The site on GbpB/SagA/PcsB, a secreted antigen and putative peptidoglycan hydrolase from Weissella, posed a problem of mixed chemistry. Its glycine-rich loops offered exposed backbone with little side chain to grip, while the neighbouring helices combined aromatic rings with acidic and amide groups.

Target sequence: MATEAVAPVATEEVAPVAETVAPVEETAVQEVPAQEAPVAEVAPSYNADMSVNGANTYPAGQCTWFVKNALPWVGNYWGNAADWANSATYAGRLVDTNPTVGSVAVMAPGVGGSGGYGHVAVVVAVNGDQITIEEGNYAGLSYNSRTLSKAGMMFVH

The starting binder, an 87-residue miniprotein: QFTEEQKREAFAKFQKKNEAGNKKYEKIYKKNAGDGEFEAKALAKYFALMSDLFSRFFDLIENGPPSDLDAFFAAMDEMWEEFLASL

Folding the sequences together gives this model.
């Protein structure tokens, strides 16, 4: 699977992978840069047509938008993903380094393959220092799930 | 006392300055990726900076006066520069 980027590769955008693949974030590094996907992935766990009638003010298709749809208690004006730990603190949420299922994982710029805006995701499982997250706008995907280390993250409750 | 519109404008400027700093930080962080000692130290400094910036910003917004806003942003620029140079 990972090697198809080379030979008959009509599918890999310009080989993105520019560093990229999603599944092994915590072991070595296989990131796929955020890139739109022509065929939207179906994400049954989340309402993809959730235009949310004005409740979600984040740009559609961003990681922030994904998390707000999944977790309605997230504030609408917390800024870029990297800002969320501090914006959430000001909004009165508990923010710490302890992941729990249903919390927001906030990745500082550069953590978890994130760029200069940071990245946010929903924690759906915790096993010691490893967390499983669900996210949007990772590697060009409208939905993704991966298991990675909690290191370098803050968690909003 | 800040009006609601002044608060939104101030926050937008605060966000833009953090965006600029975050982009510089991200490049340095990724250049040193895999160096766990660097990563731990850099993140600790980054979280301390952001906590301090947010605390000072929201204290100013809640307690005023709006005339202190330019001085705050000047201090913010210096804090970002100092942080980045410490990496």
């Amino acid at each position: 699977m990972a090697t198809e980027a080379v030979a008959p590769v009509a599918t890999e955008e310009v080989a993105p992978v520019a560093e990229t693949v999603a599944p092994v974030e915590e072991t070595a590094v296989q990131e796929v840069p955020a890139q739109e996907a022509p065929v939207a992935e179906v994400a049954p766990s989340y309402n993809a047509d959730m235009s949310v009638n004005g409740a979600n003010t984040y740009p559609a298709g961003q990681c922030t938008w994904f998390v707000k749809n999944a977790l309605p208690w997230v504030g609408n004006y917390w800024g870029n993903a990297a800002d969320w730990a501090n914006s959430a603190t000001y909004a009165g949420r508990l923010v710490d380094t302890n992941p729990t299922v249903g919390s927001v994982a906030v990745m500082a710029p550069g953590v978890g393959g994130s760029g200069g805006y940071g990245h946010v995701a929903v924690v759906v499982a915790v096993n010691g220092d490893q967390i499983t997250i669900e996210e949007g706008n990772y590697a060009g995907l409208s939905y993704n799930s991966r298991t990675l280390s909690k290191a370098g993250m803050m968690f909003v409750h | 006392q800040f009006t609601e519109e002044q608060k939104r404008e101030a926050f937008a400027k605060f966000q833009k300055k953090n965006e600029a700093g975050n982009k510089k930080y991200e490049k340095i962080y990724k250049k040193n990726a895999g160096d766990g000692e660097f990563e731990a130290k850099a993140l600790a400094k980054y979280f301390a900076l952001m906590s301090d910036l947010f605390s000072r910003f929201f204290d100013l917004i809640e307690n005023g006066p709006p005339s202190d806003l330019d001085a705050f942003f000047a201090a913010m620029d210096e804090m970002w520069e100092e942080f980045l140079a410490s990496l």

All structures and binding effects here were model predictions, and experiments might show otherwise.

The binder's first helix ran along target loops at N80, P109 to V111 and S114 to Y117. Its second helix reached from target V111, A108 and M154 to a target helix carrying D83, N86 and Y90. Each round was built on and compared with the baseline, the best design so far. Changes always refer to binder residues.

## Round 1: Y29T and E62Q

Predicted binding under Y29T and E62Q was severely impaired. In the baseline, Y29 on the first helix lay against target G110 and V111, while E62 on the second had no lasting contact. The variant could not be placed reliably. Threonine was probably too short to cover the loop as the ring had, though the paired changes left the cause open. Both were dropped.

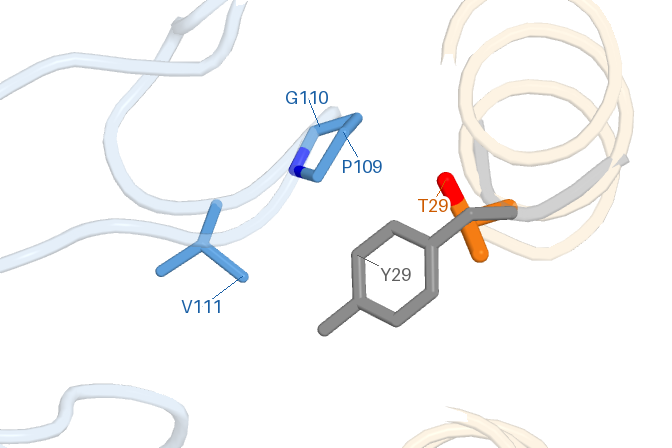
Y29T laid onto the earlier pose near target P109, G110 and V111, with the old side chain gray, the new one orange and target residues blue. Dashes in these pictures mark polar contacts in a single prediction; only those that persist from model to model count as bonds in the text.

## Round 2: F54I

The sequence containing F54I was predicted to bind much more loosely. F54, on the second helix, had rested on target D83 and N86, and without it no dependable pose emerged. Isoleucine retained hydrophobicity, so this lone change suggested that the ring's flat shape and reach mattered against these polar residues. The baseline kept F54.

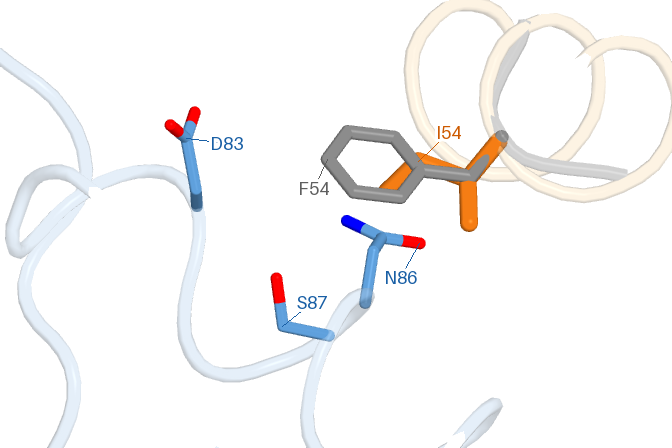
F54I laid onto the earlier pose beside target D83, N86 and S87.

## Round 3: E26K and E62K

Bearing E26K and E62K, the binder was expected to bind far less strongly. E26 on the first helix had fitted against target P109, G115 and G116, but the variant's position was uncertain. Exposed backbone NH groups can suit a carboxylate, whereas lysine cannot accept their hydrogen bonds. That was a plausible cause, although the charge at 62 was also reversed. Neither change was kept.

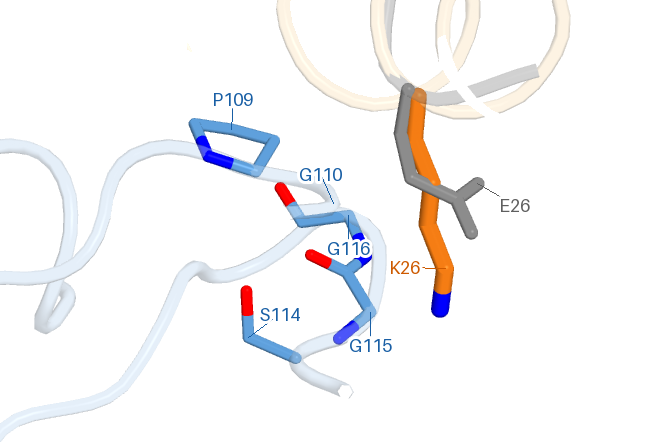
E26K laid onto the earlier pose near target P109, G110 and S114 to G116.

## Round 4: K23Y and M50H

The predicted verdict on K23Y with M50H was much worse binding. Binder K23, on the first helix, had lain along target Y117 and hydrogen-bonded to it. Binder M50, on the second, had only grazed target D83 and N86. Both flexible chains became rigid rings, either of which might have fitted poorly, but no trustworthy pose was available to tell. The baseline stood.

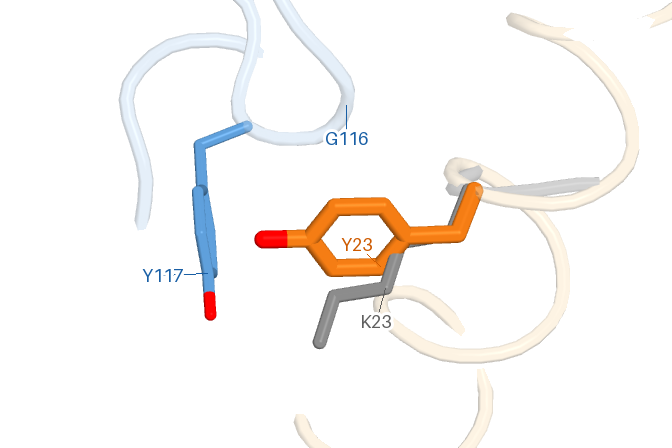
K23Y laid onto the earlier pose beside target G116 and Y117.

## Round 5: Y46S, M50A and E62P

Modelled binding under Y46S, M50A and E62P was greatly impaired, with no reliable placement. Binder Y46 had covered target A108 and P109, and serine lacked the ring that suits a proline surface. Alanine shortened the side chain near target D83 and N86, while proline risked distorting the second helix. Any of these could have contributed, and all were discarded.

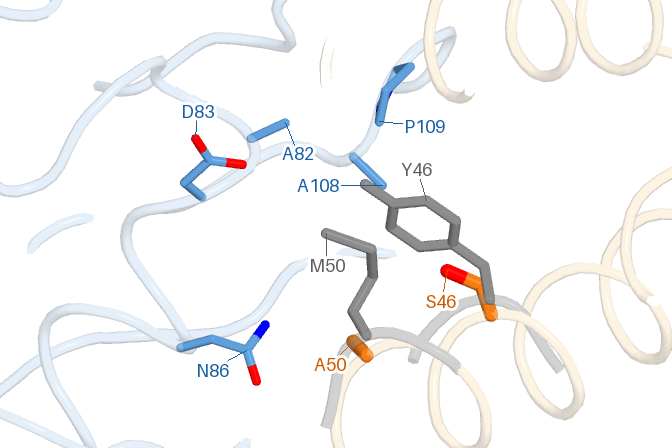
Y46S and M50A laid onto the earlier pose near target A82, D83, N86, A108 and P109.

## Round 6: F47Y

The sequence containing F47Y bound more tightly in the prediction. On the second helix, tyrosine retained phenylalanine's contacts with target A108 and M154. The pose shifted, and binder E26 gained a hydrogen bond to the backbone of target G116. The position apparently welcomed a polar tip on its ring, although the new hydroxyl had no evident bonding partner yet. F47Y entered the baseline.

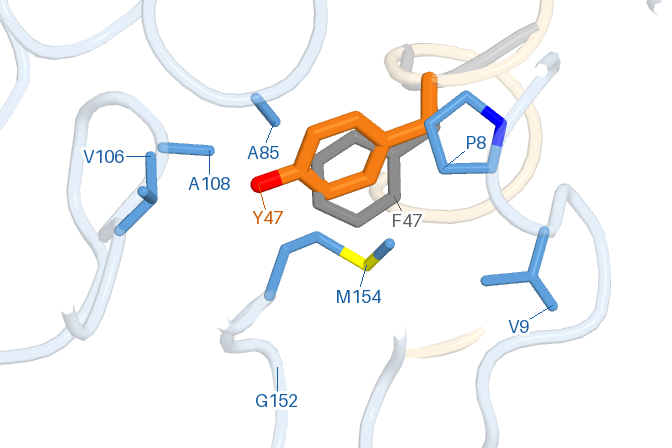
F47Y near target V106, A108, G152 and M154, with the old binder laid onto the new pose.

## Round 7: M50Q and D68E

With M50Q and D68E, the binder was predicted to bind more strongly. Q50 only brushed target D83 and N86, as methionine had, and position 68 on the third helix stayed clear of the target. As the pose adjusted, binder N18 formed a hydrogen bond to target D83, and binder Y47 to the backbone of target G152. Binder E26 lost its bond to target G116, and binder L43 its contact with G152.

A flexible amide may have suited these polar surroundings, but the benefit seemed indirect and could not be assigned to either change. Both were carried forward.

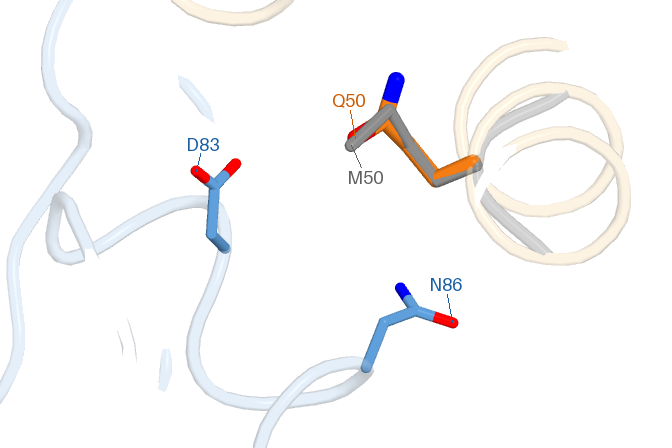
M50Q beside target D83 and N86, with the old binder laid onto the new pose.

## Round 8: E19M and Y29I

For E19M with Y29I, the computed verdict was a steep decline in binding. On the first helix, M19 lay against target N80, G116 and Y117 but gave up glutamate's hydrogen bond to N80. I29 scarcely reached target G110, where tyrosine had covered G110 and V111.

In the shifted pose, binder E26 regained its bond to target G116 but left P109, binder K23 lost its bond to Y117, and binder K30 slipped off G110. As in round 1, a shorter residue at 29 may have left the loop poorly held, though it was again not tested alone. Both changes were dropped.

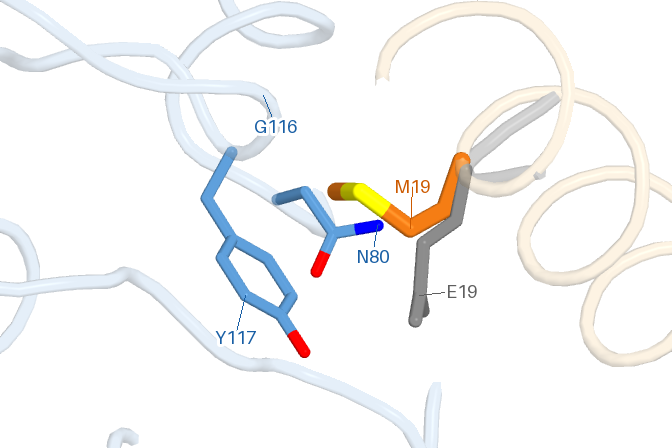
E19M near target N80, G116 and Y117, with the old binder laid onto the new pose.

## Round 9: Q15V, L49F and E62D

Predicted binding under Q15V, L49F and E62D was improved. On the first helix, V15 settled onto target G79, where glutamine had only skimmed the area. On the second, D62 touched and hydrogen-bonded to target Y90, which glutamate had not steadily engaged. Position 49 remained away from the target. With a shift in pose, binder F11 came onto target W78 and G79, and binder E19 bonded to target Y117.

Compact valine plausibly allowed a close approach to glycine, and aspartate seemed well placed for the tyrosine hydroxyl. Their contributions were not separated, and all three changes joined the baseline.

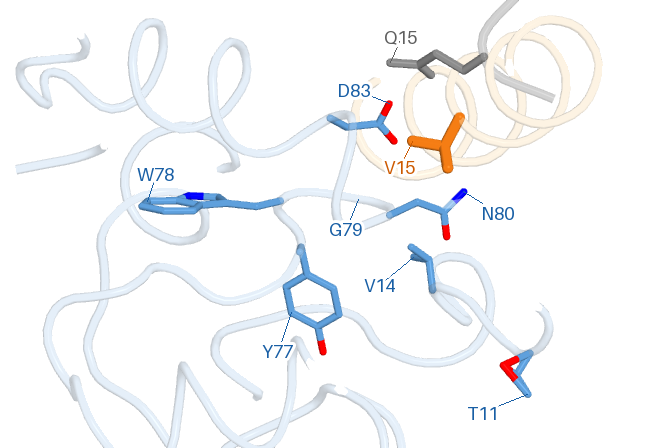
Q15V beside target Y77, W78, G79, N80 and D83.

## Round 10: A12N, F54I and D62W

The sequence containing A12N, F54I and D62W was modelled as binding far more loosely. N12 on the first helix grazed target T3, and I54 still touched target D83 and N86. W62 gave up the bond to target Y90 and lay on target Y46 instead.

The pose moved, and binder F11 traded target W78 for Y77, V15 left target G79, and E19 lost its bond to target N80. New contacts from binder K23 and E26 to target G116 did not compensate. F54I had been costly alone in round 2, so the tryptophan could not be singled out. The baseline was retained.

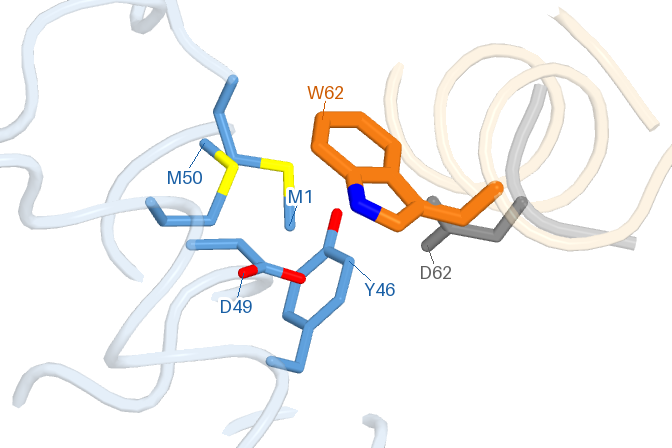
D62W near target Y46, D49 and M50, with the old binder laid onto the new pose.

## Round 11: N22G

Bearing N22G, the binder was predicted to bind much less strongly. N22 on the first helix had sat against target P109, whereas G22 only brushed target Y77 in a different pose. Glycine removed the side chain and tends to destabilize helices, so either effect could have unseated the binder. N22 stayed.

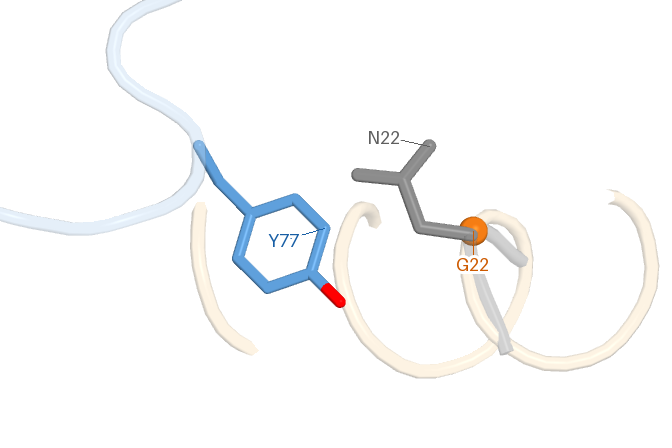
N22G near target Y77, with the old binder laid onto the new pose.

## Round 12: E4R and E26Q

The modelled verdict on E4R with E26Q was sharply worse binding. Binder E4, early in the first helix, had touched target S45, and E26 had lain against target P109, G115 and G116. No convincing pose remained. Glutamine preserved the size at 26 but removed the charge, which, alongside round 3, hinted that the carboxylate mattered. E4R was an equally possible cause, and neither was adopted.

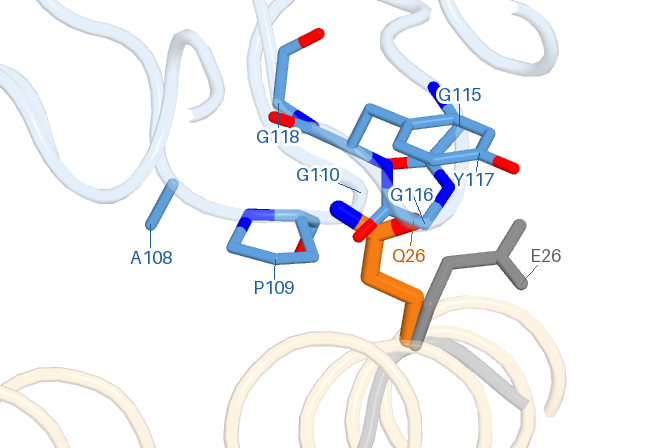
E26Q laid onto the earlier pose near target A108 to G110 and G115 to G118.

## Round 13: E4R, K16L and Y46W

Computed binding under E4R, K16L and Y46W was heavily impaired. The binder took a different pose, with R4 forming a salt bridge to target E41 and W46 resting on target P59 instead of A108 and P109. Position 16 made no steady contact before or after. Tryptophan may have been too bulky for tyrosine's place, or arginine may have favored another arrangement. The baseline was unchanged.

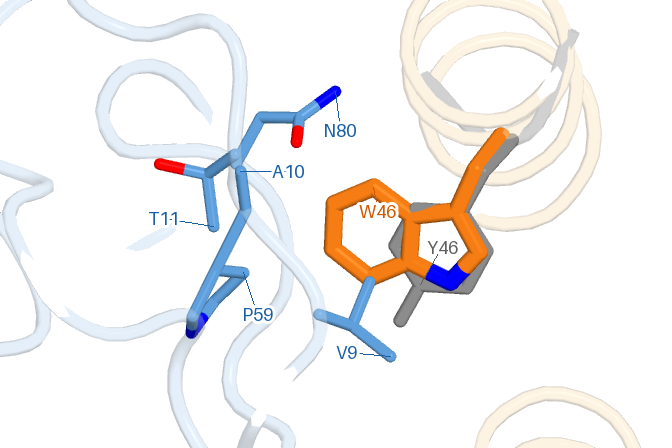
Y46W near target V9 to T11, P59 and N80, with the old binder laid onto the new pose.

## Round 14: K30L

The sequence containing K30L was expected to bind with about the same tightness. On the first helix, leucine kept lysine's contact with target G110 but lost its hydrogen bond to the backbone of S114. That bond therefore seemed dispensable, perhaps because water competed for it. The baseline kept K30.

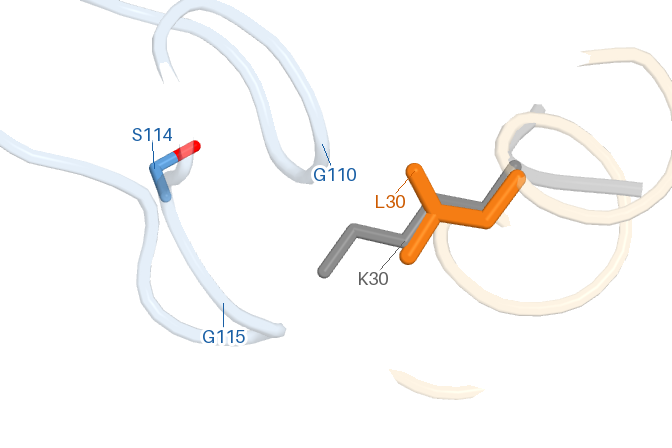
K30L beside target G110, S114 and G115.

## Round 15: R8F, F58Y and I61T

With R8F, F58Y and I61T, predicted binding strength was essentially unchanged. On the first helix, F8 lost arginine's salt bridge to target D49 and its contact with target Y46. On the second, Y58 kept target Y90 but left target M50, and T61 no longer reached target Y46. Binder K23 also lost its bond to target Y117. The contacts did not explain why these losses cost so little, and the changes were not kept.

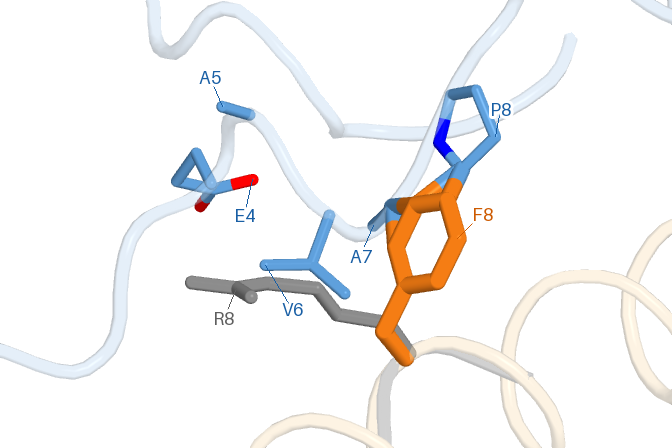
R8F near target E4 to P8, with the old binder laid onto the new pose.

## What the predictions favored

The best design came from round 9 and carried Q15V, F47Y, L49F, M50Q, E62D and D68E. It was predicted to bind far better than the start, with a confidently modelled interface.

Final sequence: QFTEEQKREAFAKFVKKNEAGNKKYEKIYKKNAGDGEFEAKALAKYYAFQSDLFSRFFDLIDNGPPSELDAFFAAMDEMWEEFLASL

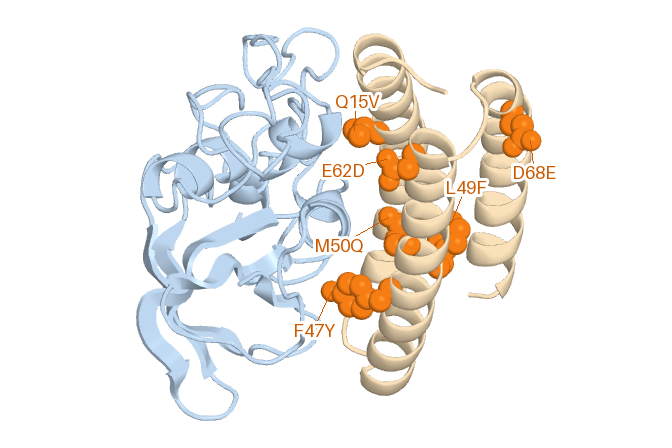
The final complex, with the target pale blue, the binder pale orange and side chains differing from the start as orange spheres.

The predictions favored aromatic rings against this target's loops and helix. Single changes gave the clearest support to binder Y47 at target A108, G152 and M154, binder F54 on target D83 and N86, and binder N22 beside target P109. Combined changes suggested keeping binder Y29 over target G110 and V111, and binder Y46 over target A108 and P109.

Among polar groups, the favored arrangement placed binder E19 at target N80 and Y117, N18 at target D83, E26 along target G115 and G116, and D62 at target Y90. It also had a compact V15 and an aromatic F11 against target G79, and a flexible glutamine at binder position 50. Binder position 30 accepted leucine, and positions 8, 58 and 61 tolerated joint replacement.

The predictions argued most directly against glycine at binder position 22 and isoleucine at 54. With less certainty, they disfavored shortening Y29, resizing Y46, removing the acids at 19 and 26, and placing arginine at 4 or a ring at 23.